The target was a DinB-like domain-containing protein.

Target sequence: MTAAPPQAGEYPEPIQRFIDLVPAGDILRTLHEQGTETAVYLRSLSEDLGWARPADDRWSLRELVGHMLDTERVMVAAALHFGRGHECDMPGLNAQGWVDASEYDDRTLADLCNEFEPLRAANVQMFACLDTPDWLRTGTVDGAPYTPRGIAWFLAGHTNYHMDVARAEYA

Starting nanobody, numbered sequentially like the target: DVQLQESGGGLVQAGGSLRLSCAASGSISSFYKIGWWRQAPGKEREFVARIKSNGKIRLADSVKGRFTISIDSAENTLALQMNRLKPEDTAVYYCFAVKRRAYWGQGTQVTVSS

All structures and effects were computed rather than measured, with each effect obtained by comparing predicted interfaces.

The first design changed R to W at position 101, in the nanobody's CDR3, and was predicted to bind worse than the start. A positive side chain gave way to a bulky aromatic one, but neither version had a reliable placement on the target, so contacts could not explain the decline.

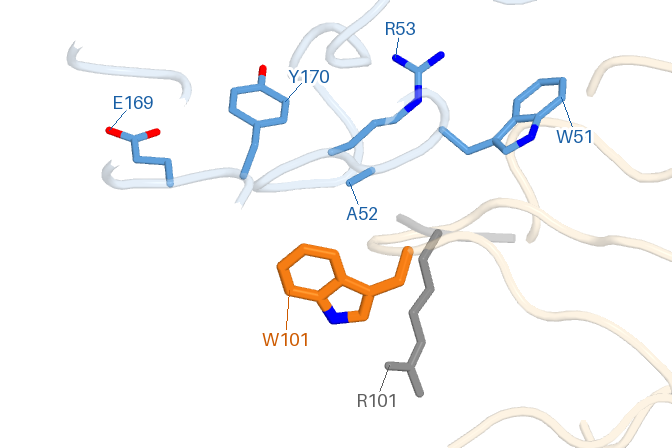
R to W at position 101 near target W51, A52, R53, E169 and Y170, with the old side chain gray, the new one orange and the target blue. Throughout, dashed lines are the polar contacts of just the one model drawn; the text goes by what most predictions agree on, which may be fewer bonds.

Substituting R to K at position 100 and R to G at position 101, both in CDR3, was predicted to diminish binding. The pair kept one positive charge and removed the other. The binding mode was again uncertain, and the start remained the running best.

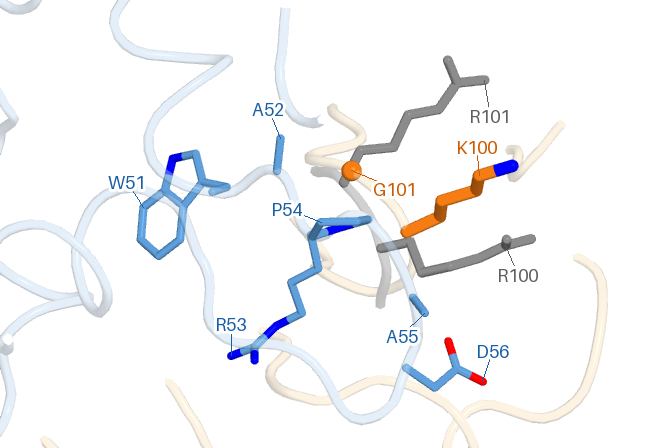
R to K at position 100 and R to G at position 101, with target residues W51 through D56.

With K to R at position 99 and R to Q at position 100, predicted affinity decreased. This pair also cost CDR3 a positive charge, although without a settled complex that could not be tied to any contact. The start was retained.

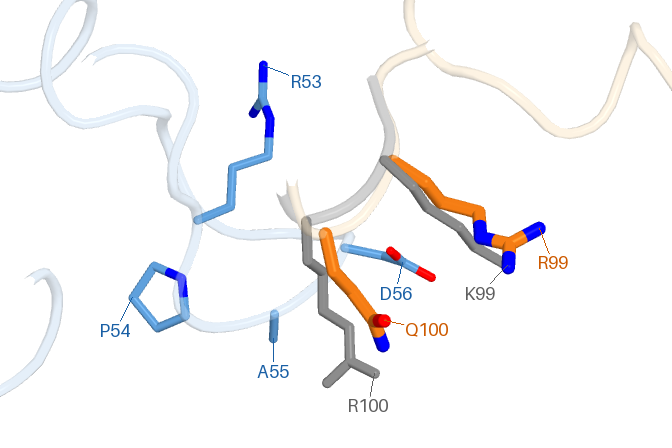
K to R at position 99 and R to Q at position 100, beside target R53, P54, A55 and D56.

The next design, A to V at position 102 in CDR3, was predicted to bind far better. A well-defined complex emerged, in which the valine packed against D48 and W51, both helical residues of the target. Its two extra methyl groups probably supplied nonpolar contact with the tryptophan that alanine was too small to make. This design became the running best.

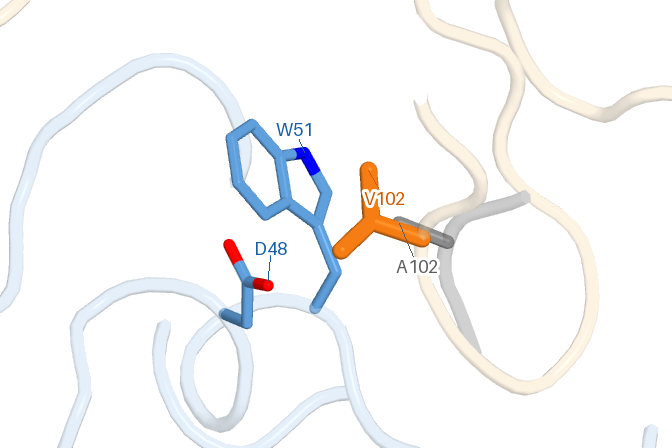
A to V at position 102, with target D48 and W51.

Changing K to G at position 99 was predicted to be very harmful. The lysine had only grazed target W51 and R53, yet without it the binding mode became uncertain. So little contact hardly explained the loss; glycine may have loosened CDR3, or the missing charge may have mattered. The lysine was kept.

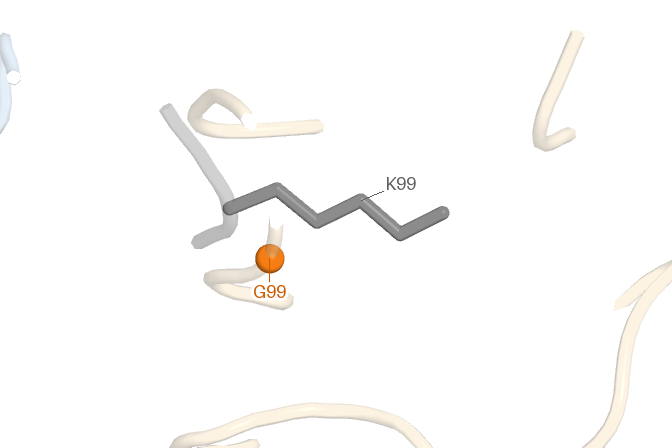
K to G at position 99, with no target residue close enough to be drawn.

A design combining K to L at position 56 in CDR2 with V to P at position 98 in CDR3 was predicted to bind much worse. The nanobody's K56 had been at the fringe of target E103, while its V98 had rested against target W51. The variant had no dependable placement and was dropped. Proline, which restricts the backbone and lacks an amide hydrogen, may have distorted CDR3, though its effect could not be separated from the leucine's.

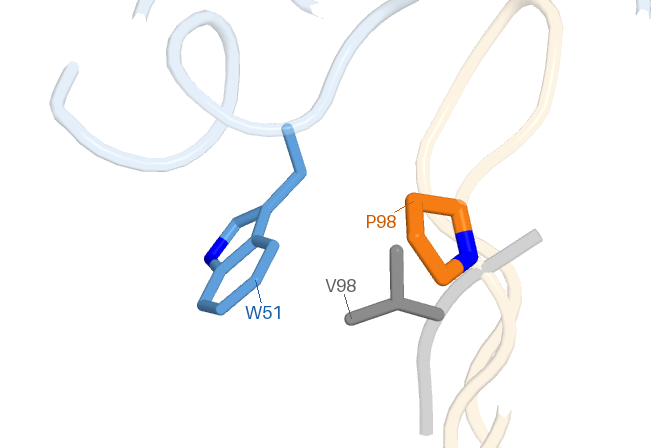
V to P at position 98, with target W51.

Predicted affinity fell sharply with F to Y at position 96 and V to I at position 102. Both original CDR3 residues had packed against target W51, with V102 also meeting target D48. Adding just a hydroxyl to one and a carbon to the other left the complex unresolved, suggesting little tolerance for extra bulk or polarity in at least one place. Neither substitution was retained.

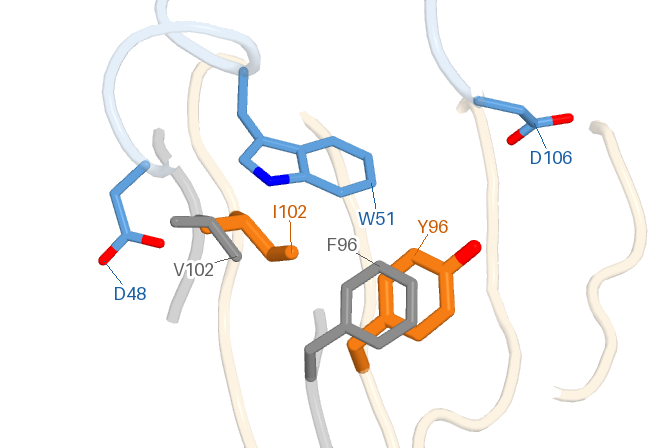
F to Y at position 96 and V to I at position 102, with target D48, W51 and D106.

Together, K to H at position 33 in CDR1 and R to Y at position 58 in CDR2 were predicted to diminish binding greatly. The nanobody's K33 had formed salt bridges with target D105 and D106, and had both packed against D105 and hydrogen-bonded to its backbone. Its R58 had lain against target E103 and D106, forming a salt bridge with the latter. Two largely neutral rings were presumably a poor match for this acidic patch, and no clear binding mode survived. The running best was unchanged.

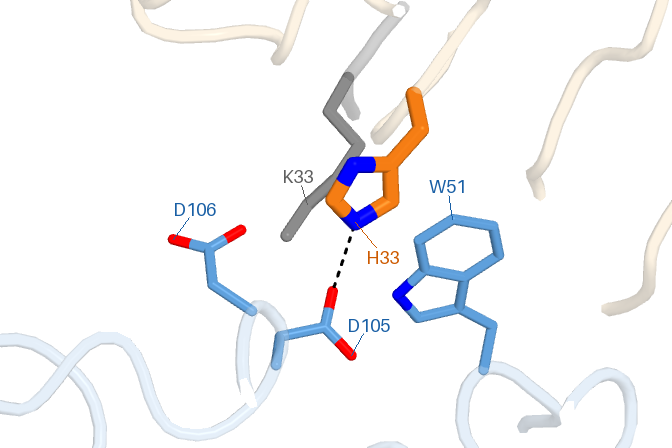
K to H at position 33, with target W51, D105 and D106.

The design with F to L at position 31 in CDR1 and S to N at position 53 in CDR2 was predicted to bind better. Neither position touched the target consistently, before or after, so contacts did not account for the gain. An indirect effect on loop shape was possible. Both substitutions entered the running best, their separate contributions unknown.

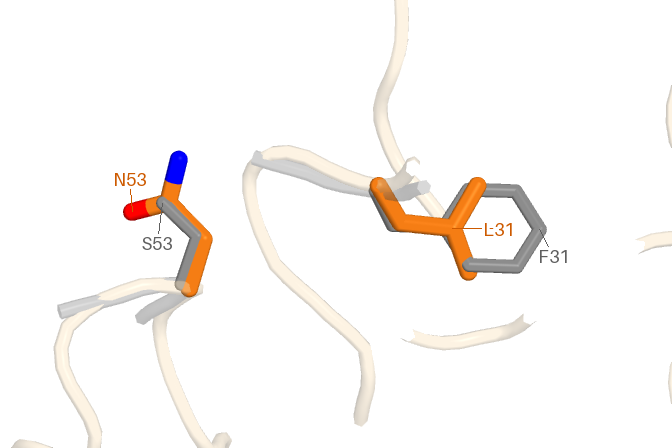
F to L at position 31 and S to N at position 53, with no target residue near enough to be shown.

Substituting K to E at position 99 caused a large decrease in predicted affinity. Like the lysine, the glutamate only brushed target R53, but two hydrogen bonds disappeared elsewhere: from nanobody Y32 to the backbone of target D56, and from nanobody K33 to the backbone of target D105. Reversing the charge near a largely acidic surface may have shifted the loops. Lysine stayed, and together with the glycine result this suggested that it supported the interface indirectly.

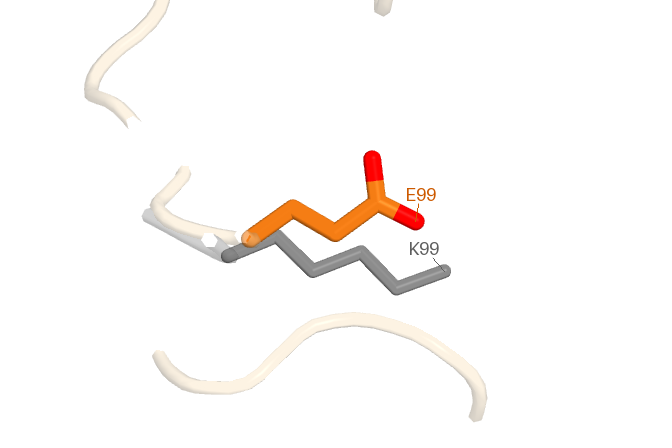
K to E at position 99, with no target residue within drawing range.

Pairing K to A at position 33 with V to A at position 102 was predicted to be strongly harmful. The pair removed the lysine's salt bridges to target D105 and D106 and its hydrogen bond to the D105 backbone, along with the valine that packed against target D48 and W51. As in the earlier designs with A102, no reliable complex formed, so the reversion alone might have been enough. The design was set aside.

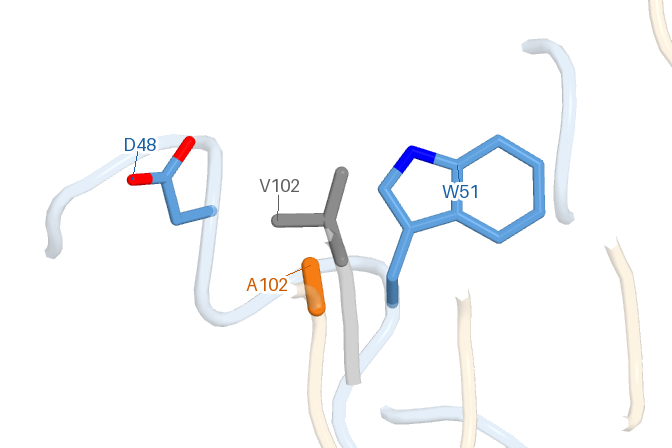
V to A at position 102, with target D48 and W51.

With R to K at position 50 in CDR2 and V to M at position 98, the nanobody was predicted to bind far worse. Its R50 had formed salt bridges with both target E103 and D106, and its V98 had packed against target W51. The variant lost its defined placement and was discarded. Lysine may have been unable to span two carboxylates as arginine's broad guanidinium group can, or the longer methionine may have fitted poorly against the tryptophan.

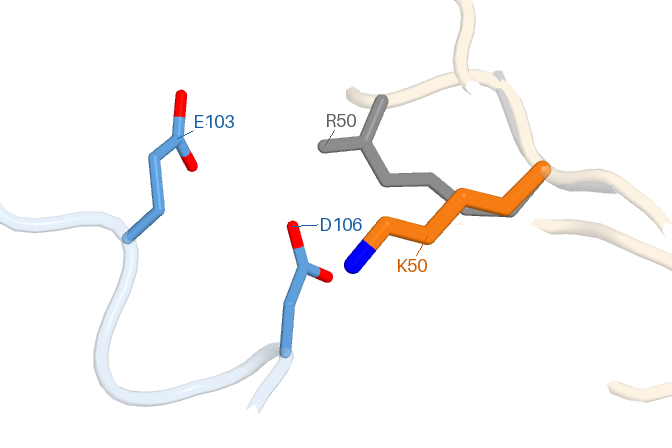
R to K at position 50, overlaid on the earlier design's pose, with target E103 and D106.

Changing Y to R at position 32 in CDR1 was predicted to boost binding. The arginine preserved the tyrosine's packing against target R53 and its hydrogen bond to the backbone of target D56, despite bringing a like charge close to R53. The contacts offered no clear reason for the gain, although arginines can stack and the surrounding acidic surface may have favored another positive charge. This design became the running best.

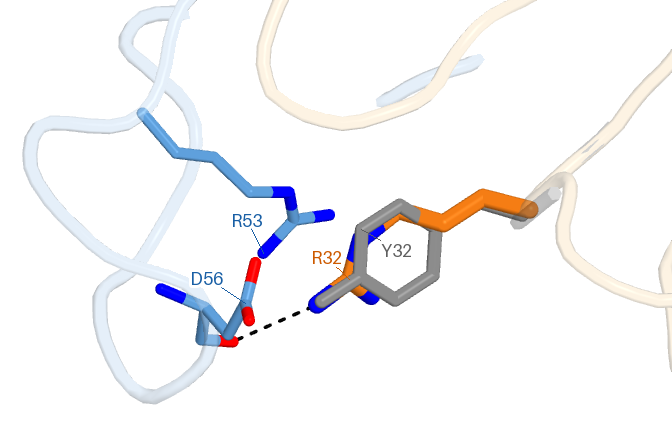
Y to R at position 32, with target R53 and D56.

The combination of R to I at position 32 and R to G at position 100 was predicted to diminish binding severely. Both arginines had engaged the same target loop. Nanobody R32 had contacted R53 and the D56 backbone, while R100 had packed against A55 and D56, formed a salt bridge with D56 and shared a backbone-to-backbone hydrogen bond with R53. Neither isoleucine nor glycine could offer those polar side-chain interactions, which may explain why the placement became uncertain. Both arginines were kept.

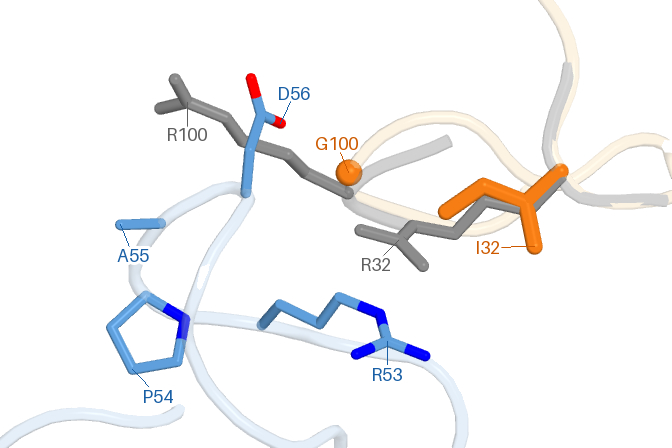
R to I at position 32 and R to G at position 100, laid onto the earlier design's pose, with target R53, P54, A55 and D56.

The substitution V to Y at position 102 was predicted to be highly harmful. Where valine had fitted against target D48 and W51, the large aromatic ring left no well-defined complex. Taken with the alanine and isoleucine designs, this pointed to a narrow size preference, and valine remained.

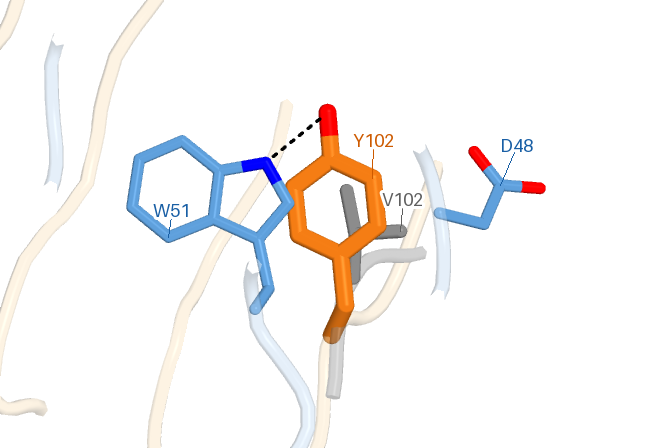
V to Y at position 102, with target D48 and W51.

Predicted affinity decreased greatly with K to V at position 52 in CDR2. The lysine had formed a salt bridge with target E103, whereas the short, uncharged valine made no lasting contact. Because this substitution was made alone, it was direct evidence that the position mattered, probably through that salt bridge. The running best kept its lysine.

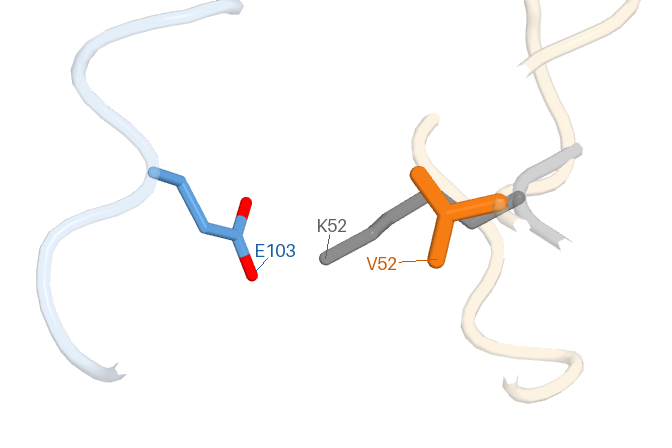
K to V at position 52, with target E103.

A design with K to R at position 52 and R to N at position 58 was predicted to bind much worse. Nanobody K52 had paired with target E103, and R58 had engaged target D106 through packing, a salt bridge and a hydrogen bond to its backbone. The variant had no reliable placement and was not kept. Since position 52 stayed positive, the loss of charge and reach at 58 was a plausible cause, but a poor fit of arginine at 52 could not be excluded.

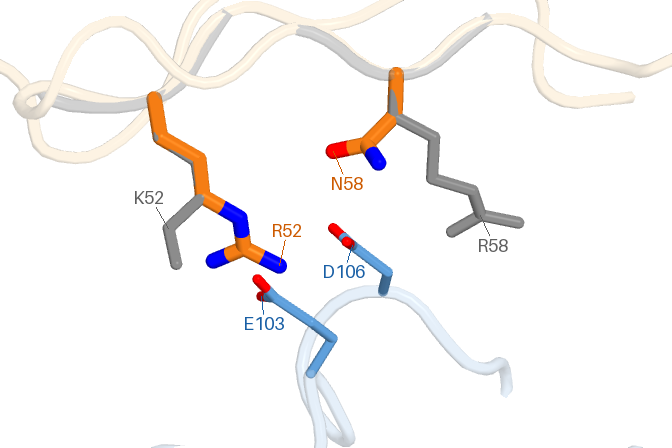
K to R at position 52 and R to N at position 58, superimposed on the earlier design's pose, with target E103 and D106.

The best design overall carried F to L at position 31, Y to R at position 32, S to N at position 53 and A to V at position 102. It was predicted to bind far better than the start, with a confidently modelled interface.

Final sequence: DVQLQESGGGLVQAGGSLRLSCAASGSISSLRKIGWWRQAPGKEREFVARIKNNGKIRLADSVKGRFTISIDSAENTLALQMNRLKPEDTAVYYCFAVKRRVYWGQGTQVTVSS

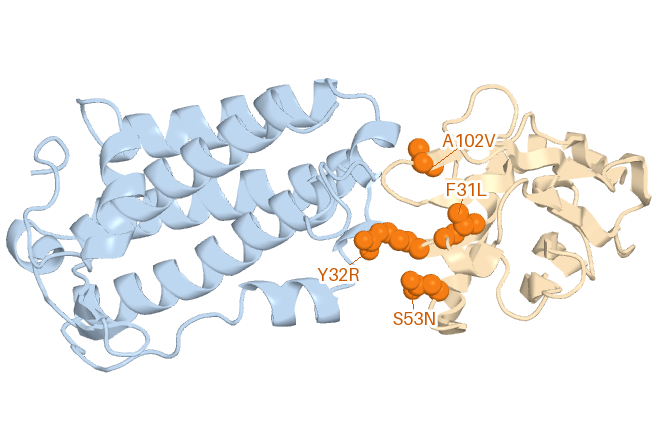
The whole final complex, with the target pale blue, the nanobody pale orange and the side chains that differ from the start as orange spheres.

For this target, the predictions favored a close-fitting hydrophobic cluster accompanied by positive side chains. Target W51 was met by the nanobody's F96, V98 and V102 and by its framework residues W37 and W104, with W104 also hydrogen-bonding to target D48. Position 102 was best served by compact, branched valine. The target's acidic E103, D105 and D106 called for long, basic side chains, supplied by nanobody K33, R50, K52 and R58. The target loop from R53 to D56 was held by nanobody R32 and R100, through packing, hydrogen bonds to its backbone and a salt bridge from R100 to D56.

The predictions argued against alanine or tyrosine at nanobody position 102, valine at 52, and glycine or glutamate at 99, despite that position's slight contact. They also disfavored reshaping the cluster around target W51 or replacing the basic residues facing the acidic patch, even conservatively, although most of that evidence came from paired substitutions.